# Reviewing an antibody Fv against a DinB-like domain

The target is a DinB-like domain-containing protein from a Planctomycetota bacterium.

Target sequence: MNDSSAPLQLSSAEHLSRSLAAITALCEQVPEDQGSVRPETDSWSLNEILGHLLDEEREDFRARIQLLLEDPCEEWPAIDPETWVEERQYRHRSTRELLRLFQDERQRSIGWLRSLDDPDWYREKEHPSGSFSLRAGDLLLSWVAHDLAHIKQLARWHLSQNAEGFDPFRDDYAF

Starting Fv: VH: QVQLVQSGAEVKKPGSSVKVSCKASGYGLMESPMHWVRQAPGQGLEWIGYILAIFDKAEYNQKFKDKATITADESTNTAYMELSSLRSEDTAVYYCARASEISHYWGQGTLVTVSS VL: DIQMTQSPSTLSASVGDRVTITCSASSSISKNHWYQQKPGKAPKLLIYTTSKLASGVPARFSGSGSGTEFTLTISSLQPDDFATYYCHQAYDHVQTFGQGTKVEVK

Predicted complex (target, then binder):
């Protein structure tokens, strides 16, 4: 699965490219009027998950790795991604627009990772919380893991919609 | 507005177990750790551990490693802490707490009383 | 584990007093945090990373320190400030709190 002899940025770029394809497949066919559906009152809709992925791409993982590798003395601006989802009103935006924005940002991230020449993945910085330190490589692997966790979340969103409108049929045999 | 709402008080017999819940509203359990802290009557605060729900990864204070099990359910934005083999010294208020980079939230606390 | 020891355990003060609470770590840490707790309530973050005020915390609160010694100061005590204060470290894998300092009316 992982090729430990390959540069970390290239292996991770391949993982991010594959997870982009998976996220695209889970979102591209969803009708625009369904993207705002929250399965539970305190759950995110599909659109909110996409907006969150977009925010984390631009303002967390890519930005923090870039600063750490290029300008390690610079402080990371504080972020609050979960609060941004509501503040930036992703719920009722176009699913196609959000997906397109995310795809565009992800392609920029992949291109940037592939352009890196012998980066120092061991550079580290204290997290803004003051509770732990992160190496650039920890951020990069966490970025890959973050995608996979949200792919799981997208699948659960689809599962929540699976039986809607098909009463009396049930899908709980699979559980 | 982010809130952490915990399950109600429990009275338990020694040797039994209890599962305390902590539901996050207005905020997912995704990116920030959810911590568990206890406070015995008249005593200070004692850190139990945390969970990163998005990664299904929990970390424990070694003191509680065989006592507490921290889990989460992303679909319901709920964290859980199960305490096993309860003893009278486990009587405490148990708090969940979540810290983002700019915000800190605590649940209202759950009193667990262990008595015969 | 890193022990956090607060001094004093109890402090009697009047409105308007300058209040200082100290916290000693058993080994060097980079940063500490301070919490306020009122009876029957959950703790509330006051100071994070030694000197930064949490959102909504009045400017009369301040924190300082490094290594093994940390200080919480209330420049002019107000009626709302009578509470118990806890020092906290999350530098080590095992997080710990100080035993608490109760600030009560003189």

All structures and outcomes here are computed, with each swap's effect inferred from how a model rates the predicted interface. Numbering runs sequentially along each chain. Binder residues are marked heavy or light, and unmarked residues belong to the target.

Heavy M30 and I54 rest against the helix bearing A149 and H150, while heavy E31 hydrogen-bonds to H52, H146 and H150. In CDR-H3, heavy R98 pairs with E82. Heavy E101 pairs with R64, hydrogen-bonds to H127 and the I79 backbone, and lies against P128. The light chain meets the stretch from E126 to S131.

## Heavy I54R and heavy E101R

Together these swaps are predicted to destabilize the complex severely. No reliable pose emerges, but arginine would replace a hydrophobic contact at A149 and H150 and put a positive charge beside R64. Either could be costly.

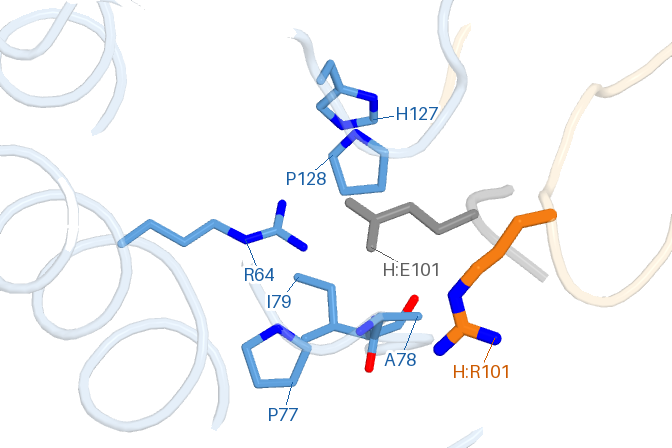
Heavy E101R, overlaid on the earlier pose near R64 and H127, with the old side chain gray, the new one orange and target residues blue. These views use one predicted model apiece and draw its polar contacts as dashes; the text follows the consensus of the predictions, so the two can differ.

## Heavy M30E and heavy I54S

With these swaps, predicted binding is greatly impaired. The model cannot place the binder with confidence. Both make hydrophobic side chains polar, probably weakening the packing around W44, A149 and H150.

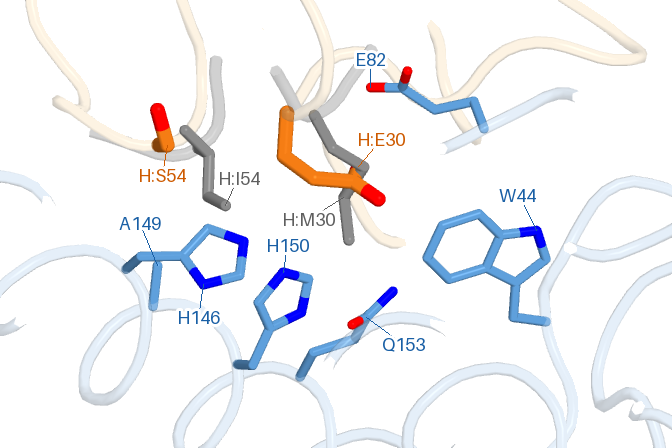
Heavy M30E and I54S, overlaid on the earlier pose near W44, A149 and H150.

## Heavy R98K and heavy E101A

This design's predicted affinity comes out far behind the start. Its pose is uncertain. Lysine keeps the charge that pairs with E82, whereas alanine cannot pair with R64, making heavy E101A the likelier cause.

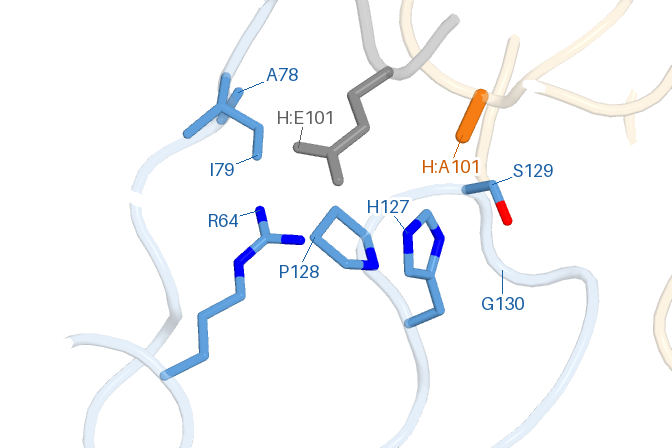
Heavy E101A, overlaid on the earlier pose near R64, I79 and H127.

## Heavy E101S and light A90I

These swaps destabilize the modelled complex. Again the placement is unreliable. Serine gives up the charge facing R64, and isoleucine may crowd S131, but their effects cannot be separated.

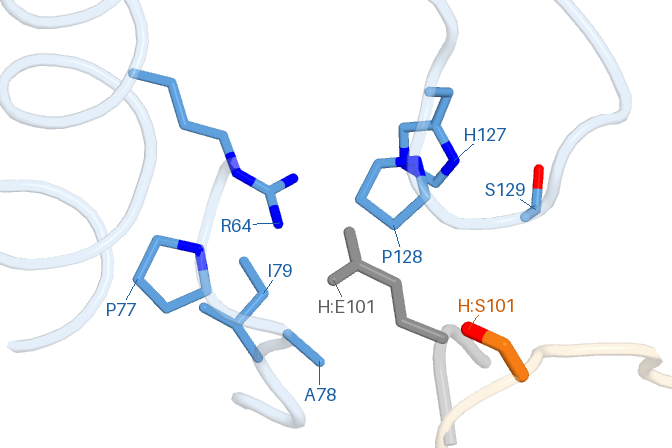
Heavy E101S, overlaid on the earlier pose near R64, I79 and P128.

## Light K31Y

Carrying this swap, the binder is expected to bind less well. Tyrosine cannot keep the lysine's salt bridge to E126, though without a trustworthy pose the cause stays open.

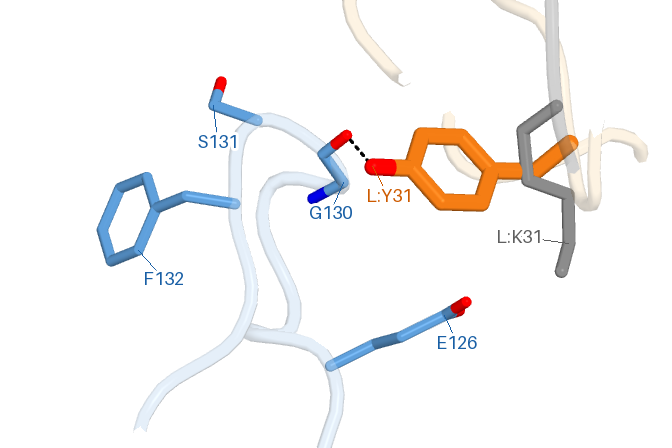
Light K31Y beside E126, G130, S131 and F132.

## Heavy S103R

Predicted affinity comes out ahead, making this the best design so far. Serine only grazes D80, while arginine lies against it, forms a salt bridge and hydrogen-bonds to T83. A long cation appears to suit this acidic spot. Elsewhere, heavy K23 gains a salt bridge to E40 and heavy G26 a backbone bond to D42, while heavy E31 and I54 lose some contact.

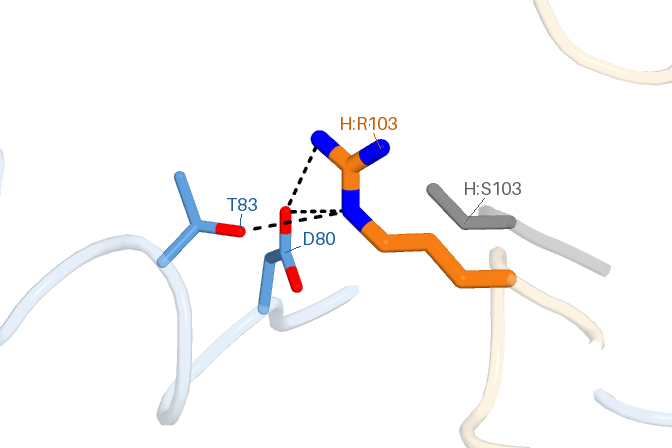
Heavy S103R beside D80 and T83.

## Heavy E101D

Made with heavy R103 in place, this swap destabilizes the predicted complex. Aspartate still bonds to R64 and the I79 backbone, but loses H127 and P128. Charge alone seems insufficient, and glutamate's extra length probably helps it span the site.

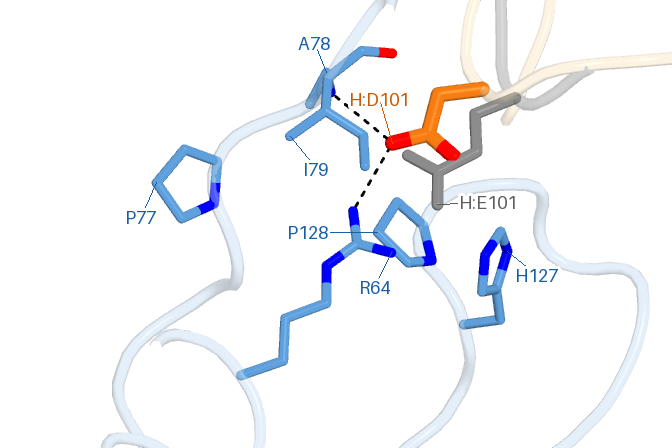
Heavy E101D among R64, I79, H127 and P128.

## Light T49N and light A90N

This pair impairs predicted binding. Light N49 trades packing on S129 for a hydrogen bond to the P128 backbone, and light N90 presses closer to S131. Meanwhile, heavy G26 loses its D42 bond and heavy R103 its packing on D80, suggesting that the new contacts unsettle the heavy chain.

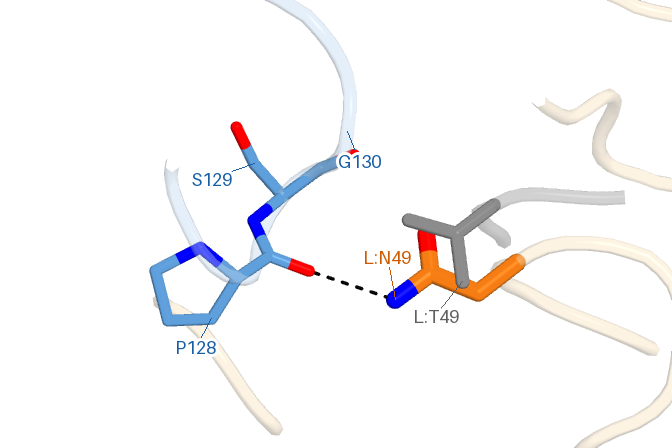
Light T49N beside P128, S129 and G130.

## Light Y91F

Computed affinity comes out about even with the best design so far, and the swap is not kept. Either ring only brushes S131, so the hydroxyl seems to contribute little.

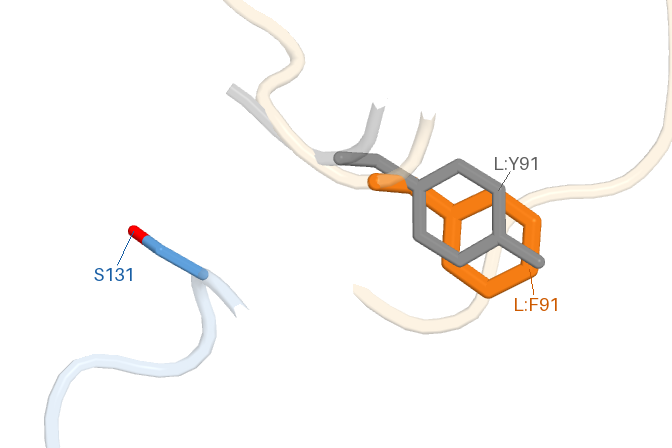
Light Y91F beside S131.

## Heavy S100T and light Y91R

These swaps strongly stabilize the modelled complex, and both carry forward. Their own contacts do not explain why: heavy T100, where serine had no steady contact, just grazes E82, and light R91 stays marginal at S131. The effect may be indirect, since heavy Y27 now reaches H150, light S30 meets G130, and the light A90 backbone bonds to S131. Neither swap can be credited alone.

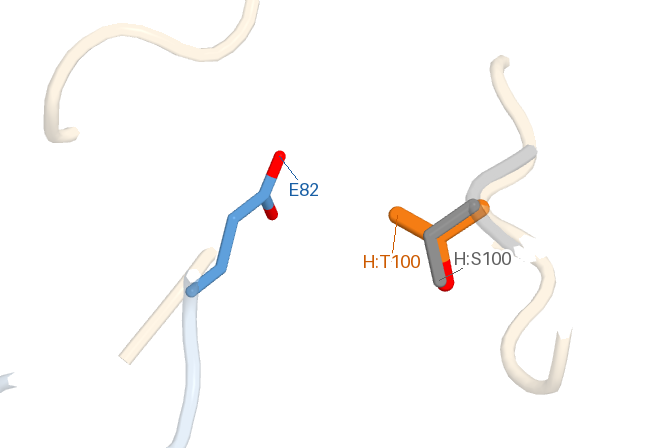
Heavy S100T beside E82.

## Light K31Y on the updated design

Here the swap again impairs predicted binding. By now the lysine rests on G130 without an E126 salt bridge, so losing that bridge cannot explain both results. Tyrosine also rests on G130, but light S30 loses its contact there and heavy E31 its packing on H146. The ring may fit this loop poorly, despite new heavy-chain contacts at H52 and R156.

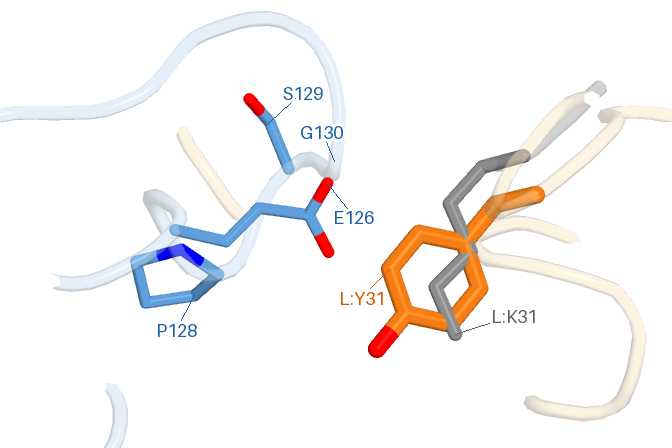
Light K31Y beside E126, P128, S129 and G130.

## Heavy G26M and heavy E101I

Predicted affinity falls behind the best design so far. Methionine keeps the D42 backbone bond and adds packing from D42 to W44. Isoleucine lies against H127, P128 and S129 but forfeits the R64 salt bridge and H127 hydrogen bond, a loss that likely outweighs the added packing.

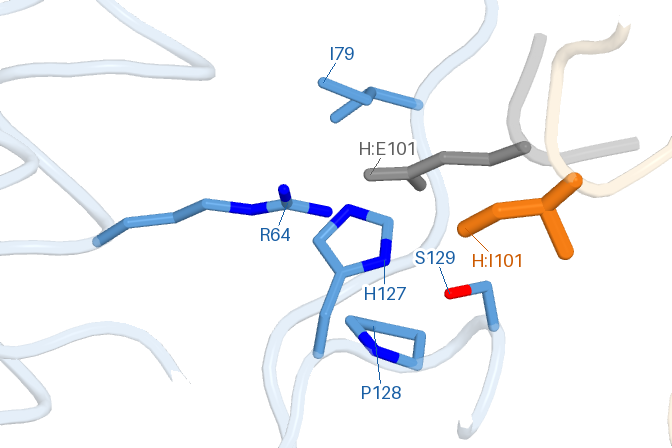
Heavy E101I among R64, I79, H127, P128 and S129.

## Heavy E101D and light R91M

This pair is predicted to destabilize the complex greatly. Aspartate keeps both R64 and H127 this time, though it packs less extensively than glutamate, and methionine, like arginine, hardly meets S131. Heavy Y27 and E31 lose packing on the target's histidines. The local changes do not account for so large a drop.

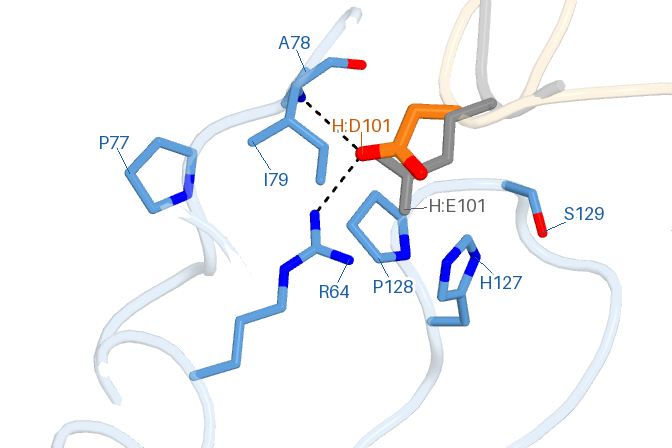
Heavy E101D among R64, I79, H127 and P128.

## Heavy E31L and light S30A

With these swaps, predicted binding is essentially unchanged, and neither is kept. Leucine gives up hydrogen bonds to H146 and H150, and alanine gives up one to E126. Removing the acid beside E56 may relieve enough repulsion to compensate, or those bonds may simply be worth little.

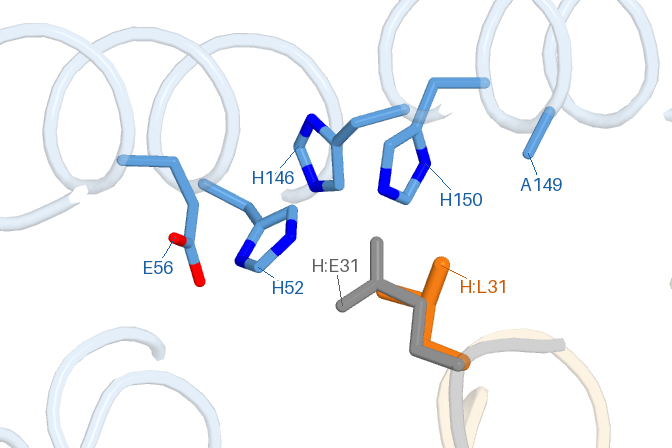
Heavy E31L among H52, E56, H146, A149 and H150.

## Heavy R103L and light A90N

Computed affinity comes out far behind the best design so far. Leucine loses hold of D80 and T83, while asparagine replaces the backbone bond to S131 with packing. New bonds elsewhere, including light K31 to E126, do not make up for it. The result fits the earlier gain from heavy R103, though light A90N may share the blame.

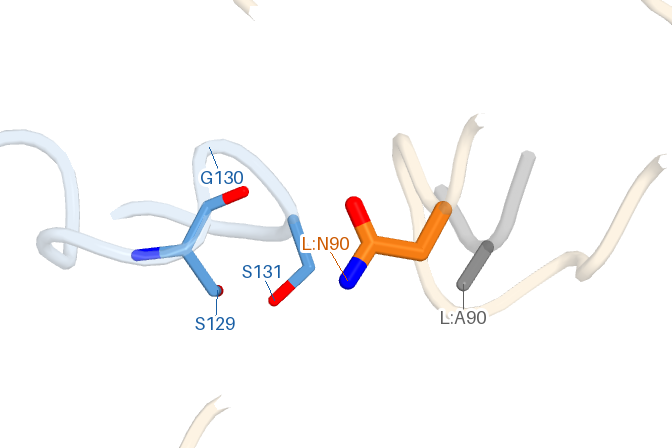
Light A90N beside S129, G130 and S131.

## Heavy G26L and heavy R98K

These swaps leave the modelled complex about as stable and are not carried forward. Lysine preserves the E82 salt bridge, suggesting that either cation serves and that heavy E101A drove the earlier drop. Leucine loses the D42 backbone bond at no evident net cost.

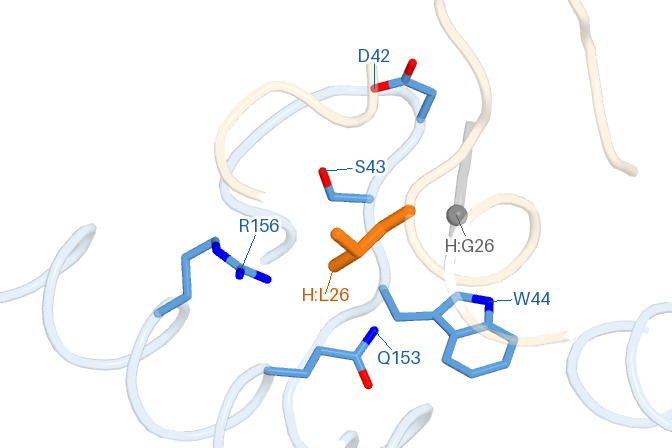
Heavy G26L near D42, S43, W44 and Q153.

## Heavy G28P and heavy M30F

This pair improves predicted binding over the best design so far, and both swaps are kept. Proline packs against W44 and Q153, where glycine had no steady contact, and may stiffen CDR-H1. Phenylalanine covers A149, H150 and Q153, as methionine did. Heavy G26 gains a backbone bond to W44 and heavy S75 meets R156, while heavy Y27 leaves W44, H52 and H150. The rings plausibly fit this surface better, but their shares are unresolved.

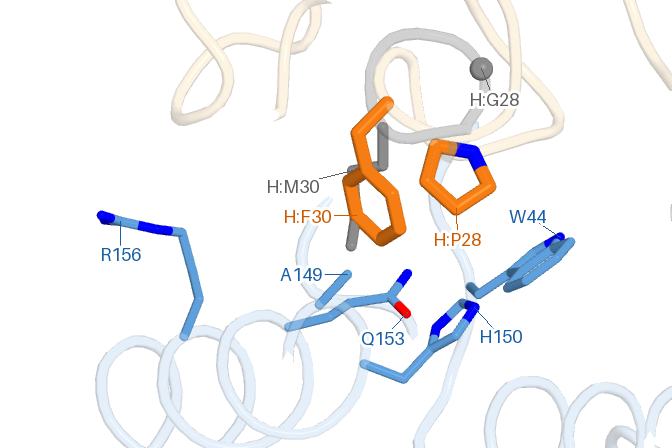
Heavy G28P and M30F against W44, A149, H150 and Q153.

## What the target wants

The best design overall combines heavy G28P, M30F, S100T and S103R with light Y91R. Its interface is modelled confidently, and its predicted binding is far better than the start's.

Final Fv: VH: QVQLVQSGAEVKKPGSSVKVSCKASGYPLFESPMHWVRQAPGQGLEWIGYILAIFDKAEYNQKFKDKATITADESTNTAYMELSSLRSEDTAVYYCARATEIRHYWGQGTLVTVSS VL: DIQMTQSPSTLSASVGDRVTITCSASSSISKNHWYQQKPGKAPKLLIYTTSKLASGVPARFSGSGSGTEFTLTISSLQPDDFATYYCHQARDHVQTFGQGTKVEVK

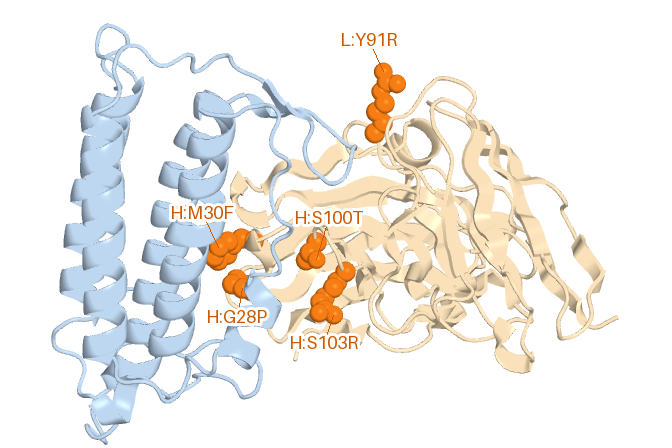
The whole final complex, with the target pale blue, the binder pale orange and side chains that differ from the start as orange spheres.

The predictions favor a CDR-H3 with matched charges: glutamate at heavy 101 for R64, I79 and H127, arginine at heavy 103 for D80 and T83, and arginine or lysine at heavy 98 for E82. Every design replacing heavy E101 fares worse, even with aspartate.

Around W44, A149, H150 and Q153, they favor hydrophobic packing from heavy P28, F30 and I54. Heavy T100 and light R91 are worth keeping together, although their role is unexplained. Heavy 26 and 31 appear more tolerant, on the evidence of paired swaps.

The predictions argue against polar replacements at heavy 30 and 54, tyrosine at light 31 and larger side chains at light 90, though only the tyrosine is tested alone. Beside the S129 to S131 loop, extra bulk or an added contact does not reliably improve predicted binding.